Researcher: The target is small ribosomal subunit protein uS15: MYLTKEVKESIFEKHGKGKNDTGSSEGQIALFTHRINHLTEHLKNNRKDYNTERSLVMMVGKRRSLLDYLKKKDILRYRAIIKELGIRK

The starting binder is an antibody Fv: VH: EVQLVQSGAEVKKPGSSVKVSCKASGGIFRNFGISWVRQAPGQGLEWMGGIIIISGSTNYAQKFQGRVTITADESTSTAYMELSSLRSEDTAVYYCARGNDGRFDDMLSWGQGTLVTVSS VL: NFMLTQPHSVSESPGKTVTISCTRSSGIYYLYINYWYQQRPGSAPTTVIYREDQRPSGVPDRFSGSIDSSSNSASLTISGLKTEDEADYYCQSLDILTEDIVFGGGTKLTVL

This is the structural model for those sequences.
Amino acid sequence: MYLTKEVKESIFEKHGKGKNDTGSSEGQIALFTHRINHLTEHLKNNRKDYNTERSLVMMVGKRRSLLDYLKKKDILRYRAIIKELGIRK
Amino acid sequence: EVQLVQSGAEVKKPGSSVKVSCKASGGIFRNFGISWVRQAPGQGLEWMGGIIIISGSTNYAQKFQGRVTITADESTSTAYMELSSLRSEDTAVYYCARGNDGRFDDMLSWGQGTLVTVSS
Amino acid sequence: NFMLTQPHSVSESPGKTVTISCTRSSGIYYLYINYWYQQRPGSAPTTVIYREDQRPSGVPDRFSGSIDSSSNSASLTISGLKTEDEADYYCQSLDILTEDIVFGGGTKLTVL
């Protein structure tokens, strides 16, 4: 279980408005990024795990949707989170 | 069975814009991803961009960034691709393709194609 | 950005087996998903393989997709070749992380 309560709180404390701010766009983008990085490492040695591959593709798409929303709402916050998390494209 | 029907052929002058439509029937349109792919005469397939219908999220190939806009209208089950600042090298057949589960990478059903000719 | 390289043409006799390669110029194999499309002259493409090795409904099982991680390549294999298989074949890859989509240059299959 790689997303414990403590890990989730740390992500939202760092990237959201506080450890209990689970609704912020930055916090959710950071959570998806953490999950994406974890699943990417899993696939490195488990290439034929198609269920995980499917989940990874869906999470990248969901993060893209959140990024597009943030970009429309506040371009400066969008640029900041992209730079902070190292998200390309 | 999902069918994609595209708008008719167009002849355009350099510097103008074109907007191609792609109407879906069958299936549940908001669950689709839609890609746009073009093919110049005698050439291969080239991905332009895609849209996830339910969220409106778009992704564009770097080559077309700034010139292409992909949109969708759920009320008419229609996706659109608009390409601006047309040049002669934009002469091509333009295809739409749909994927399931909000994925435009699957490209499981294809439209018939729309020839866009850009000439002086 | 990456490139996909396919042979320009391949040919084989009816009833035989052909394999069309698709090689990525860069990247790591476990972060790419590969697809194959058939295009007959004058027609729109149709999908024969999606998500590495899956066949859409209606595509015969003599079409198969595979990955060779050691050569950073994907392959389309067509067994029991029929004259109706004569077409152009395009590979396509999705880079999962960047969502970049790239097509190969296409392979003309002649069945003779």

Where does it sit?

Modeller: Against a helical surface where target L43, L56, V57 and V60 lie among charged residues, mostly basic, including R64 and, in loops, R47, R88 and K89. The complexes are modelled, so both structures and outcomes are predictions rather than measurements. Binder residues are marked VH or VL, numbered sequentially along each chain.

Researcher: The first step combines VL Y30E, Y32D, L97G and E99W. In CDR-L1, VL Y30 rests against target L43, K44 and R47, and VL Y32 has a backbone hydrogen bond with that arginine. In CDR-L3, VL L97 grazes the target and VL E99 pairs with target R64. Would you expect these edits to destabilise the complex?

Modeller: Yes, it is likely greatly destabilised, and no reliable pose emerges. Lost packing and a lost salt bridge could both contribute, but no single edit can be blamed.

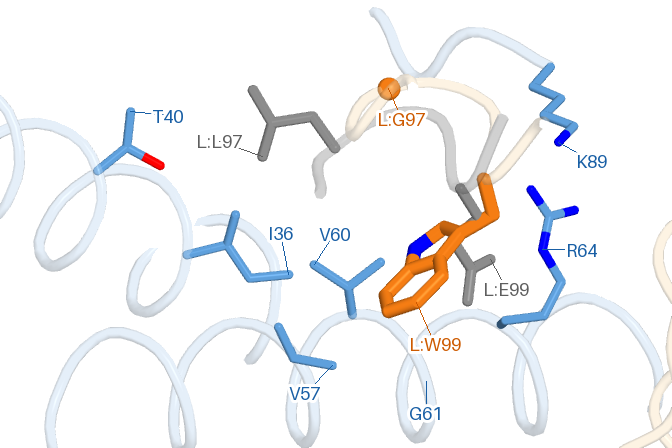
VL E99W and L97G overlaid on the incumbent's pose near target T40, V60 and R64, with old side chains gray, new ones orange and target residues blue. Dashes in these pictures mark polar contacts in a single prediction; the text counts only contacts that most of the models share.

Researcher: Next come VH T58S and VL Y29R, Y32F and I96R. The first two positions only brush the target, VL Y32 bonds with target R47, and VL I96 covers target L56 and V57. Is this variant predicted to be the better binder?

Modeller: No, predicted far worse, with an uncertain pose. Arginine may be costly against that hydrophobic patch, though its effect isn't isolated.

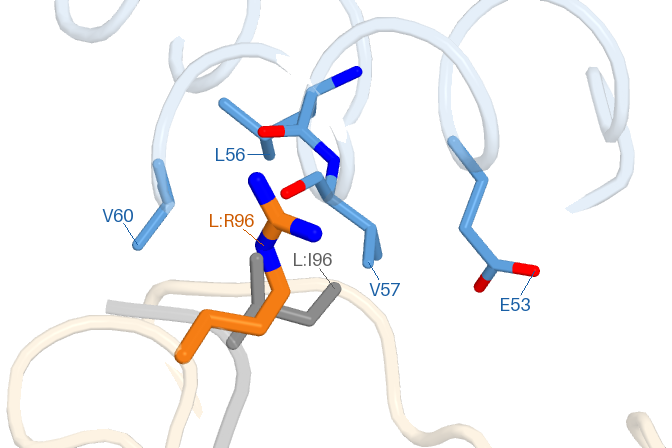
VL I96R overlaid on the incumbent's pose near target L56 and V57.

Researcher: I'd welcome your opinion on whether VL Y30F alone, beside target L43, K44 and R47, pushes affinity up or down.

Modeller: Down sharply, in the prediction, with no dependable placement. Only the hydroxyl is removed, and the contacts don't explain why that costs so much.

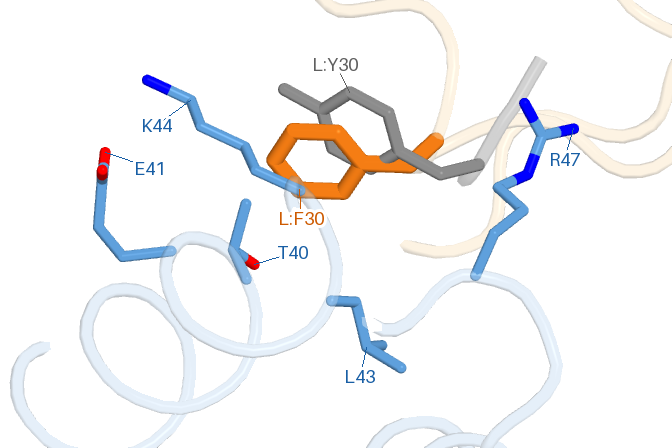
VL Y30F beside target L43, K44 and R47.

Researcher: Is VL Y30E, replacing that same ring with an acid, likely to harm binding?

Modeller: Yes, likely very harmful, and the pose is unresolved. Glutamate might complement target K44 and R47, but this position seems to need the whole tyrosine.

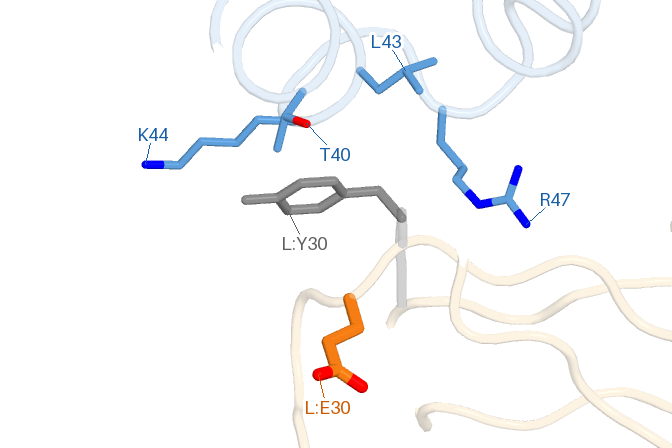
VL Y30E overlaid on the incumbent's pose near target L43, K44 and R47.

Researcher: Take VH N59Y with VL Y30D, D53I and D100L. Besides that tyrosine, this replaces VL D53, which skims target Y50, and two partners of target K89: hydrogen-bonding VH N59 and salt-bridging VL D100. Would you expect destabilisation?

Modeller: Yes, likely severe, leaving no trustworthy pose. Losing VL Y30 may be enough, so the other edits can't be judged.

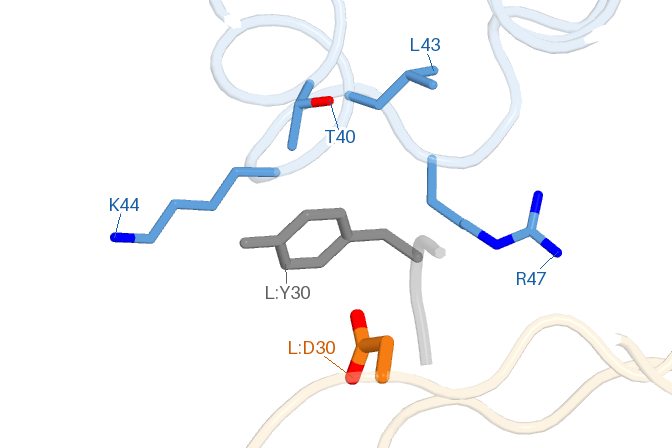
VL Y30D overlaid on the incumbent's pose near target L43, K44 and R47.

Researcher: VH R103, in CDR-H3, lies against target V57. Is VH R103G predicted to bind better?

Modeller: No, predicted much worse, without a settled pose. Glycine removes the side-chain packing and may loosen the loop.

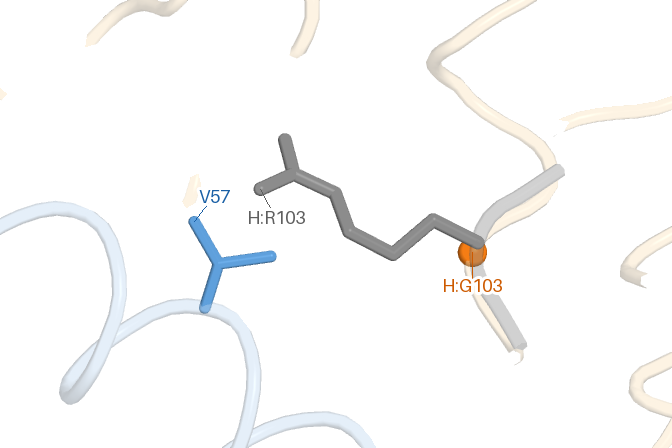
VH R103G overlaid on the incumbent's pose near target V57.

Researcher: Does VH R103K, keeping the positive charge beside target V57, push affinity up or down?

Modeller: Far down, as computed, and placement is again uncertain. Charge alone seems insufficient; arginine's reach or flat guanidinium group may matter.

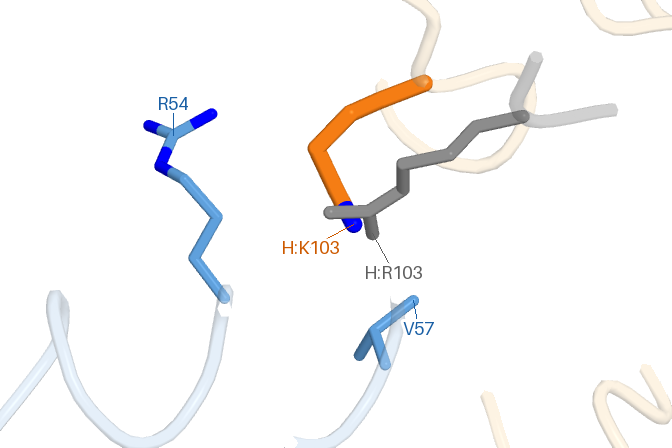
VH R103K beside target R54 and V57.

Researcher: Consider VH N59Q with VL I33N, L97F and D100Y. VH N59 and VL D100 engage target K89, VL I33 meets target E53, and VL L97 brushes target I36, T40, V60 and R63. Is this likely harmful?

Modeller: Yes, likely harmful. No clear pose separates the edits, though disturbing both partners of target K89 may contribute. The starting design remains the incumbent.

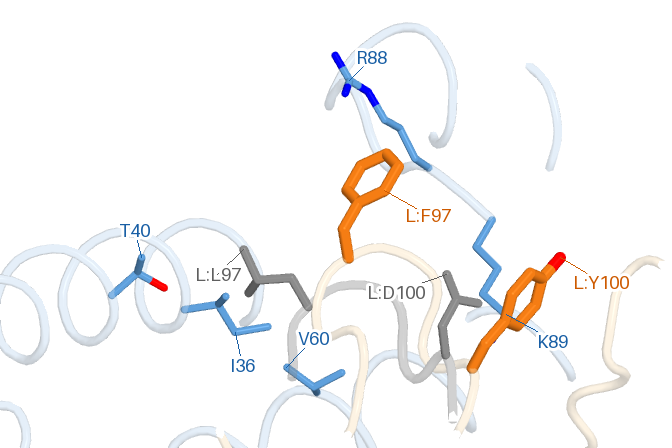
VL L97F and D100Y overlaid on the incumbent's pose near target I36, V60 and K89.

Researcher: VL T98, in CDR-L3, has a backbone hydrogen bond with target K89. Would you expect VL T98E to destabilise the complex?

Modeller: No, it is likely greatly stabilised, and this becomes the incumbent. The glutamate lies against target R88 instead. An acid plausibly suits this basic loop, although no salt bridge appears for it.

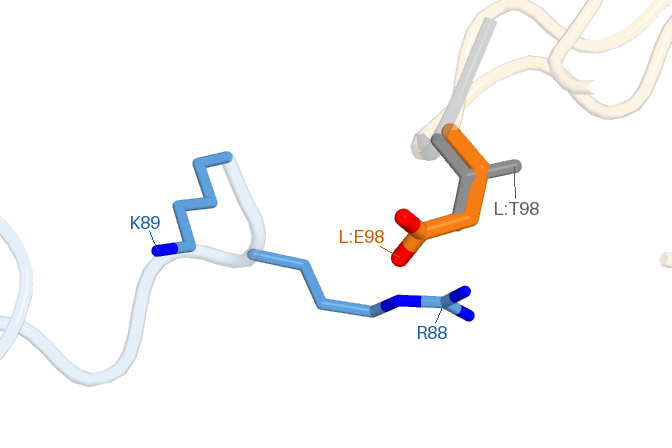
VL T98E beside target R88 and K89.

Researcher: On that incumbent, VL L97 lightly contacts target I36, T40 and V60. Is VL L97E predicted to be the better binder?

Modeller: No, predicted far worse, with no convincing pose. Those largely nonpolar neighbours probably compensate poorly for stripping water from a carboxylate.

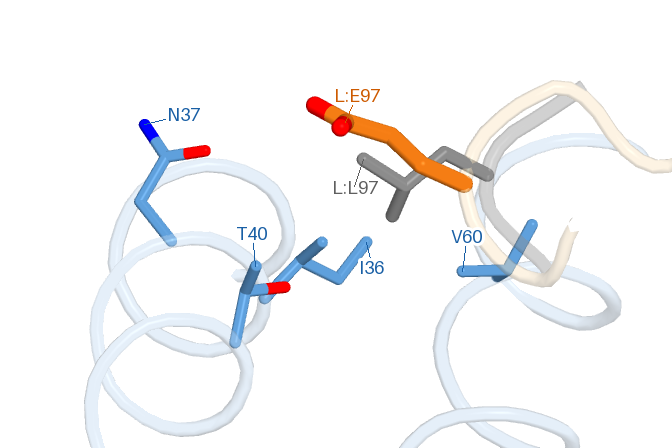
VL L97E beside target I36, T40 and V60.

Researcher: VL Y29, in CDR-L1, now leans on target R47. Which way does VL Y29E push affinity?

Modeller: Neither direction, the prediction suggests, so the edit isn't kept. The glutamate makes no lasting contact, while VL S69 gains a hydrogen bond to target R47, perhaps offsetting the loss.

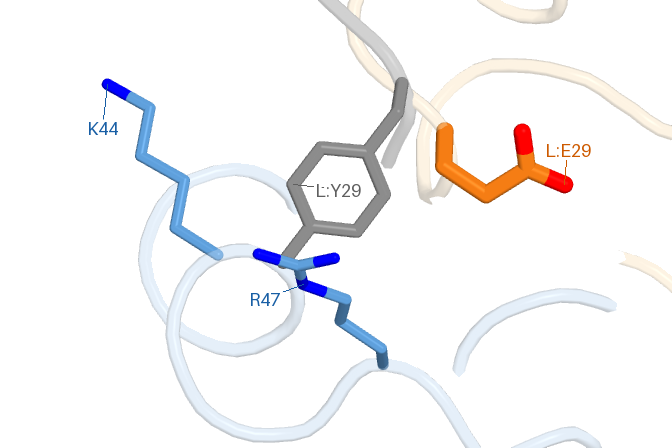
VL Y29E beside target K44 and R47.

Researcher: This step combines VH S55F and T58A in CDR-H2 with VL L94F and E98T in CDR-L3. The first three old residues just graze target S65, D68 and V57 respectively, while VL E98 meets target R88. Is it likely harmful?

Modeller: No, likely beneficial, and all four edits enter the incumbent. VH F55 covers target M58, G61 and K62, VH A58 makes a backbone hydrogen bond to target R64, and VL F94 presses on target V57. The restored VL T98 keeps contact with target R88.

Elsewhere, VH N59 settles against target R64 and VH R103 gains a salt bridge with target E53, while VH S57 loses a hydrogen bond to target S65. Added aromatic packing may explain the gain, but no edit earns the credit alone.

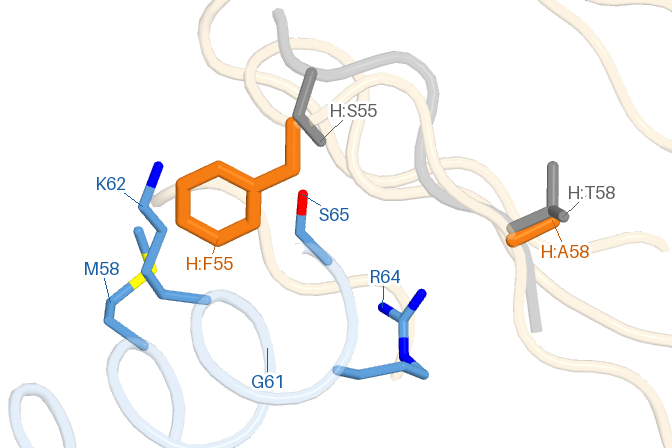
VH S55F and T58A beside target M58, G61, K62 and R64.

Researcher: VL E99 lies against target V60 and forms a salt bridge with target R64. Would you expect VL E99K to destabilise the complex?

Modeller: Yes, likely severely, and no firm pose results. Reversing the charge probably turns attraction to that arginine into repulsion.

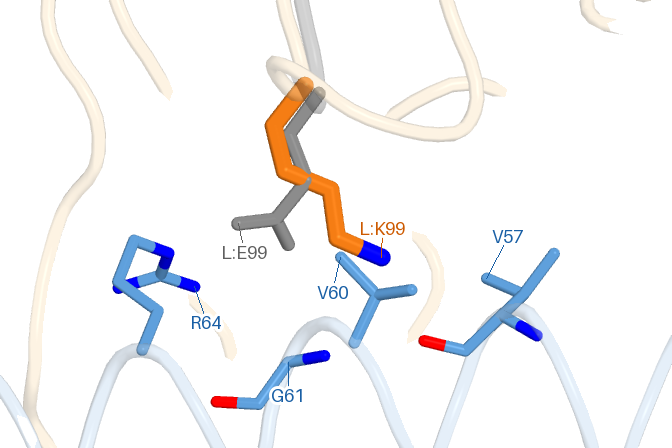
VL E99K overlaid on the incumbent's pose near target V60 and R64.

Researcher: VH S57, in CDR-H2, hydrogen-bonds to target R64 and touches target S65. Is VH S57R predicted to bind better?

Modeller: No, predicted worse. The arginine contacts both and hydrogen-bonds to target S65, but brings positive charge close to target R64. VH A58 loses its backbone bond, and VH F55 loses target M58 and G61. That disruption apparently outweighs new contacts from VL Y30 to target T40 and VL D53 to target Y50.

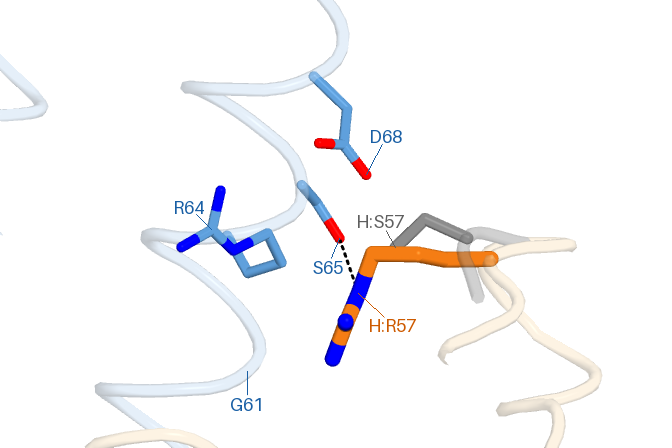
VH S57R beside target R64 and S65.

Researcher: VL F94 sits against target V57. Does VL F94V push affinity up or down?

Modeller: Down, as modelled. Valine holds no steady contact, probably because it is too short, and a new hydrogen bond from VH S57 to target D68 doesn't appear to compensate.

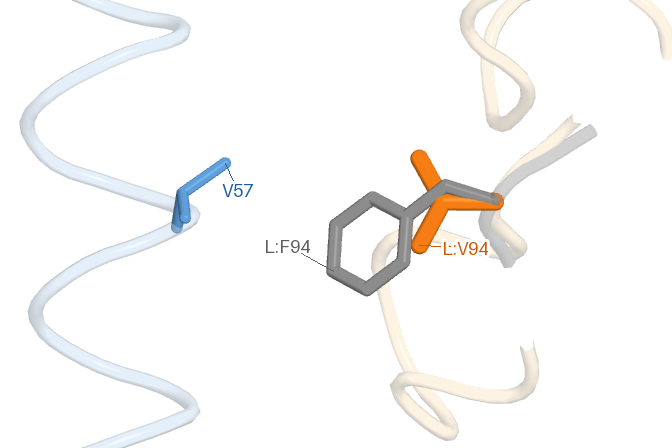
VL F94V beside target V57.

Researcher: Which design ranks best overall?

Modeller: The incumbent carrying VH S55F, VH T58A and VL L94F, with VL position 98 back at threonine. Its interface is confidently modelled, and it is predicted to bind far better than the start: VH: EVQLVQSGAEVKKPGSSVKVSCKASGGIFRNFGISWVRQAPGQGLEWMGGIIIIFGSANYAQKFQGRVTITADESTSTAYMELSSLRSEDTAVYYCARGNDGRFDDMLSWGQGTLVTVSS VL: NFMLTQPHSVSESPGKTVTISCTRSSGIYYLYINYWYQQRPGSAPTTVIYREDQRPSGVPDRFSGSIDSSSNSASLTISGLKTEDEADYYCQSFDILTEDIVFGGGTKLTVL

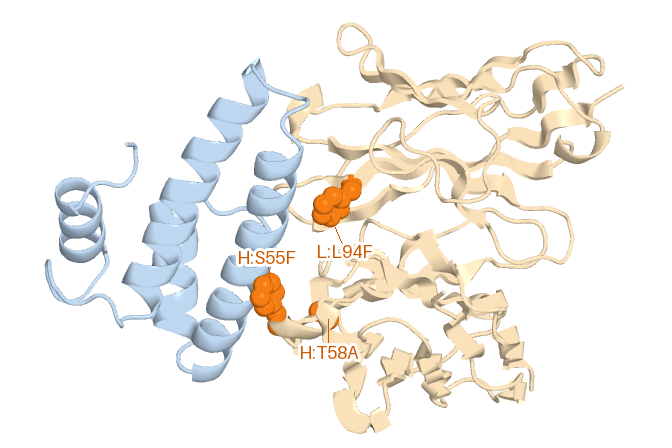
The whole final complex, with the target pale blue, the binder pale orange and side chains differing from the start as orange spheres.

Researcher: What does this target want from a binder?

Modeller: The predictions favour packing along the helices, with acids facing basic residues. Single edits support tyrosine at VL 30, arginine at VH 103, phenylalanine over valine at VL 94, and glutamate over lysine at VL 99, opposite target R64. Phenylalanine at VH 55, alanine at VH 58, isoleucine at VL 96 and aspartate at VL 100 make contacts too, though their contributions aren't isolated. Glutamate at VL 98 is favoured in the starting background, yet the best design does without it.

They disfavour positive charge near target R64, at VH 57 or VL 99, and acids replacing VL Y30 or L97. Even on this basic surface, negative charge appears to help only in particular places.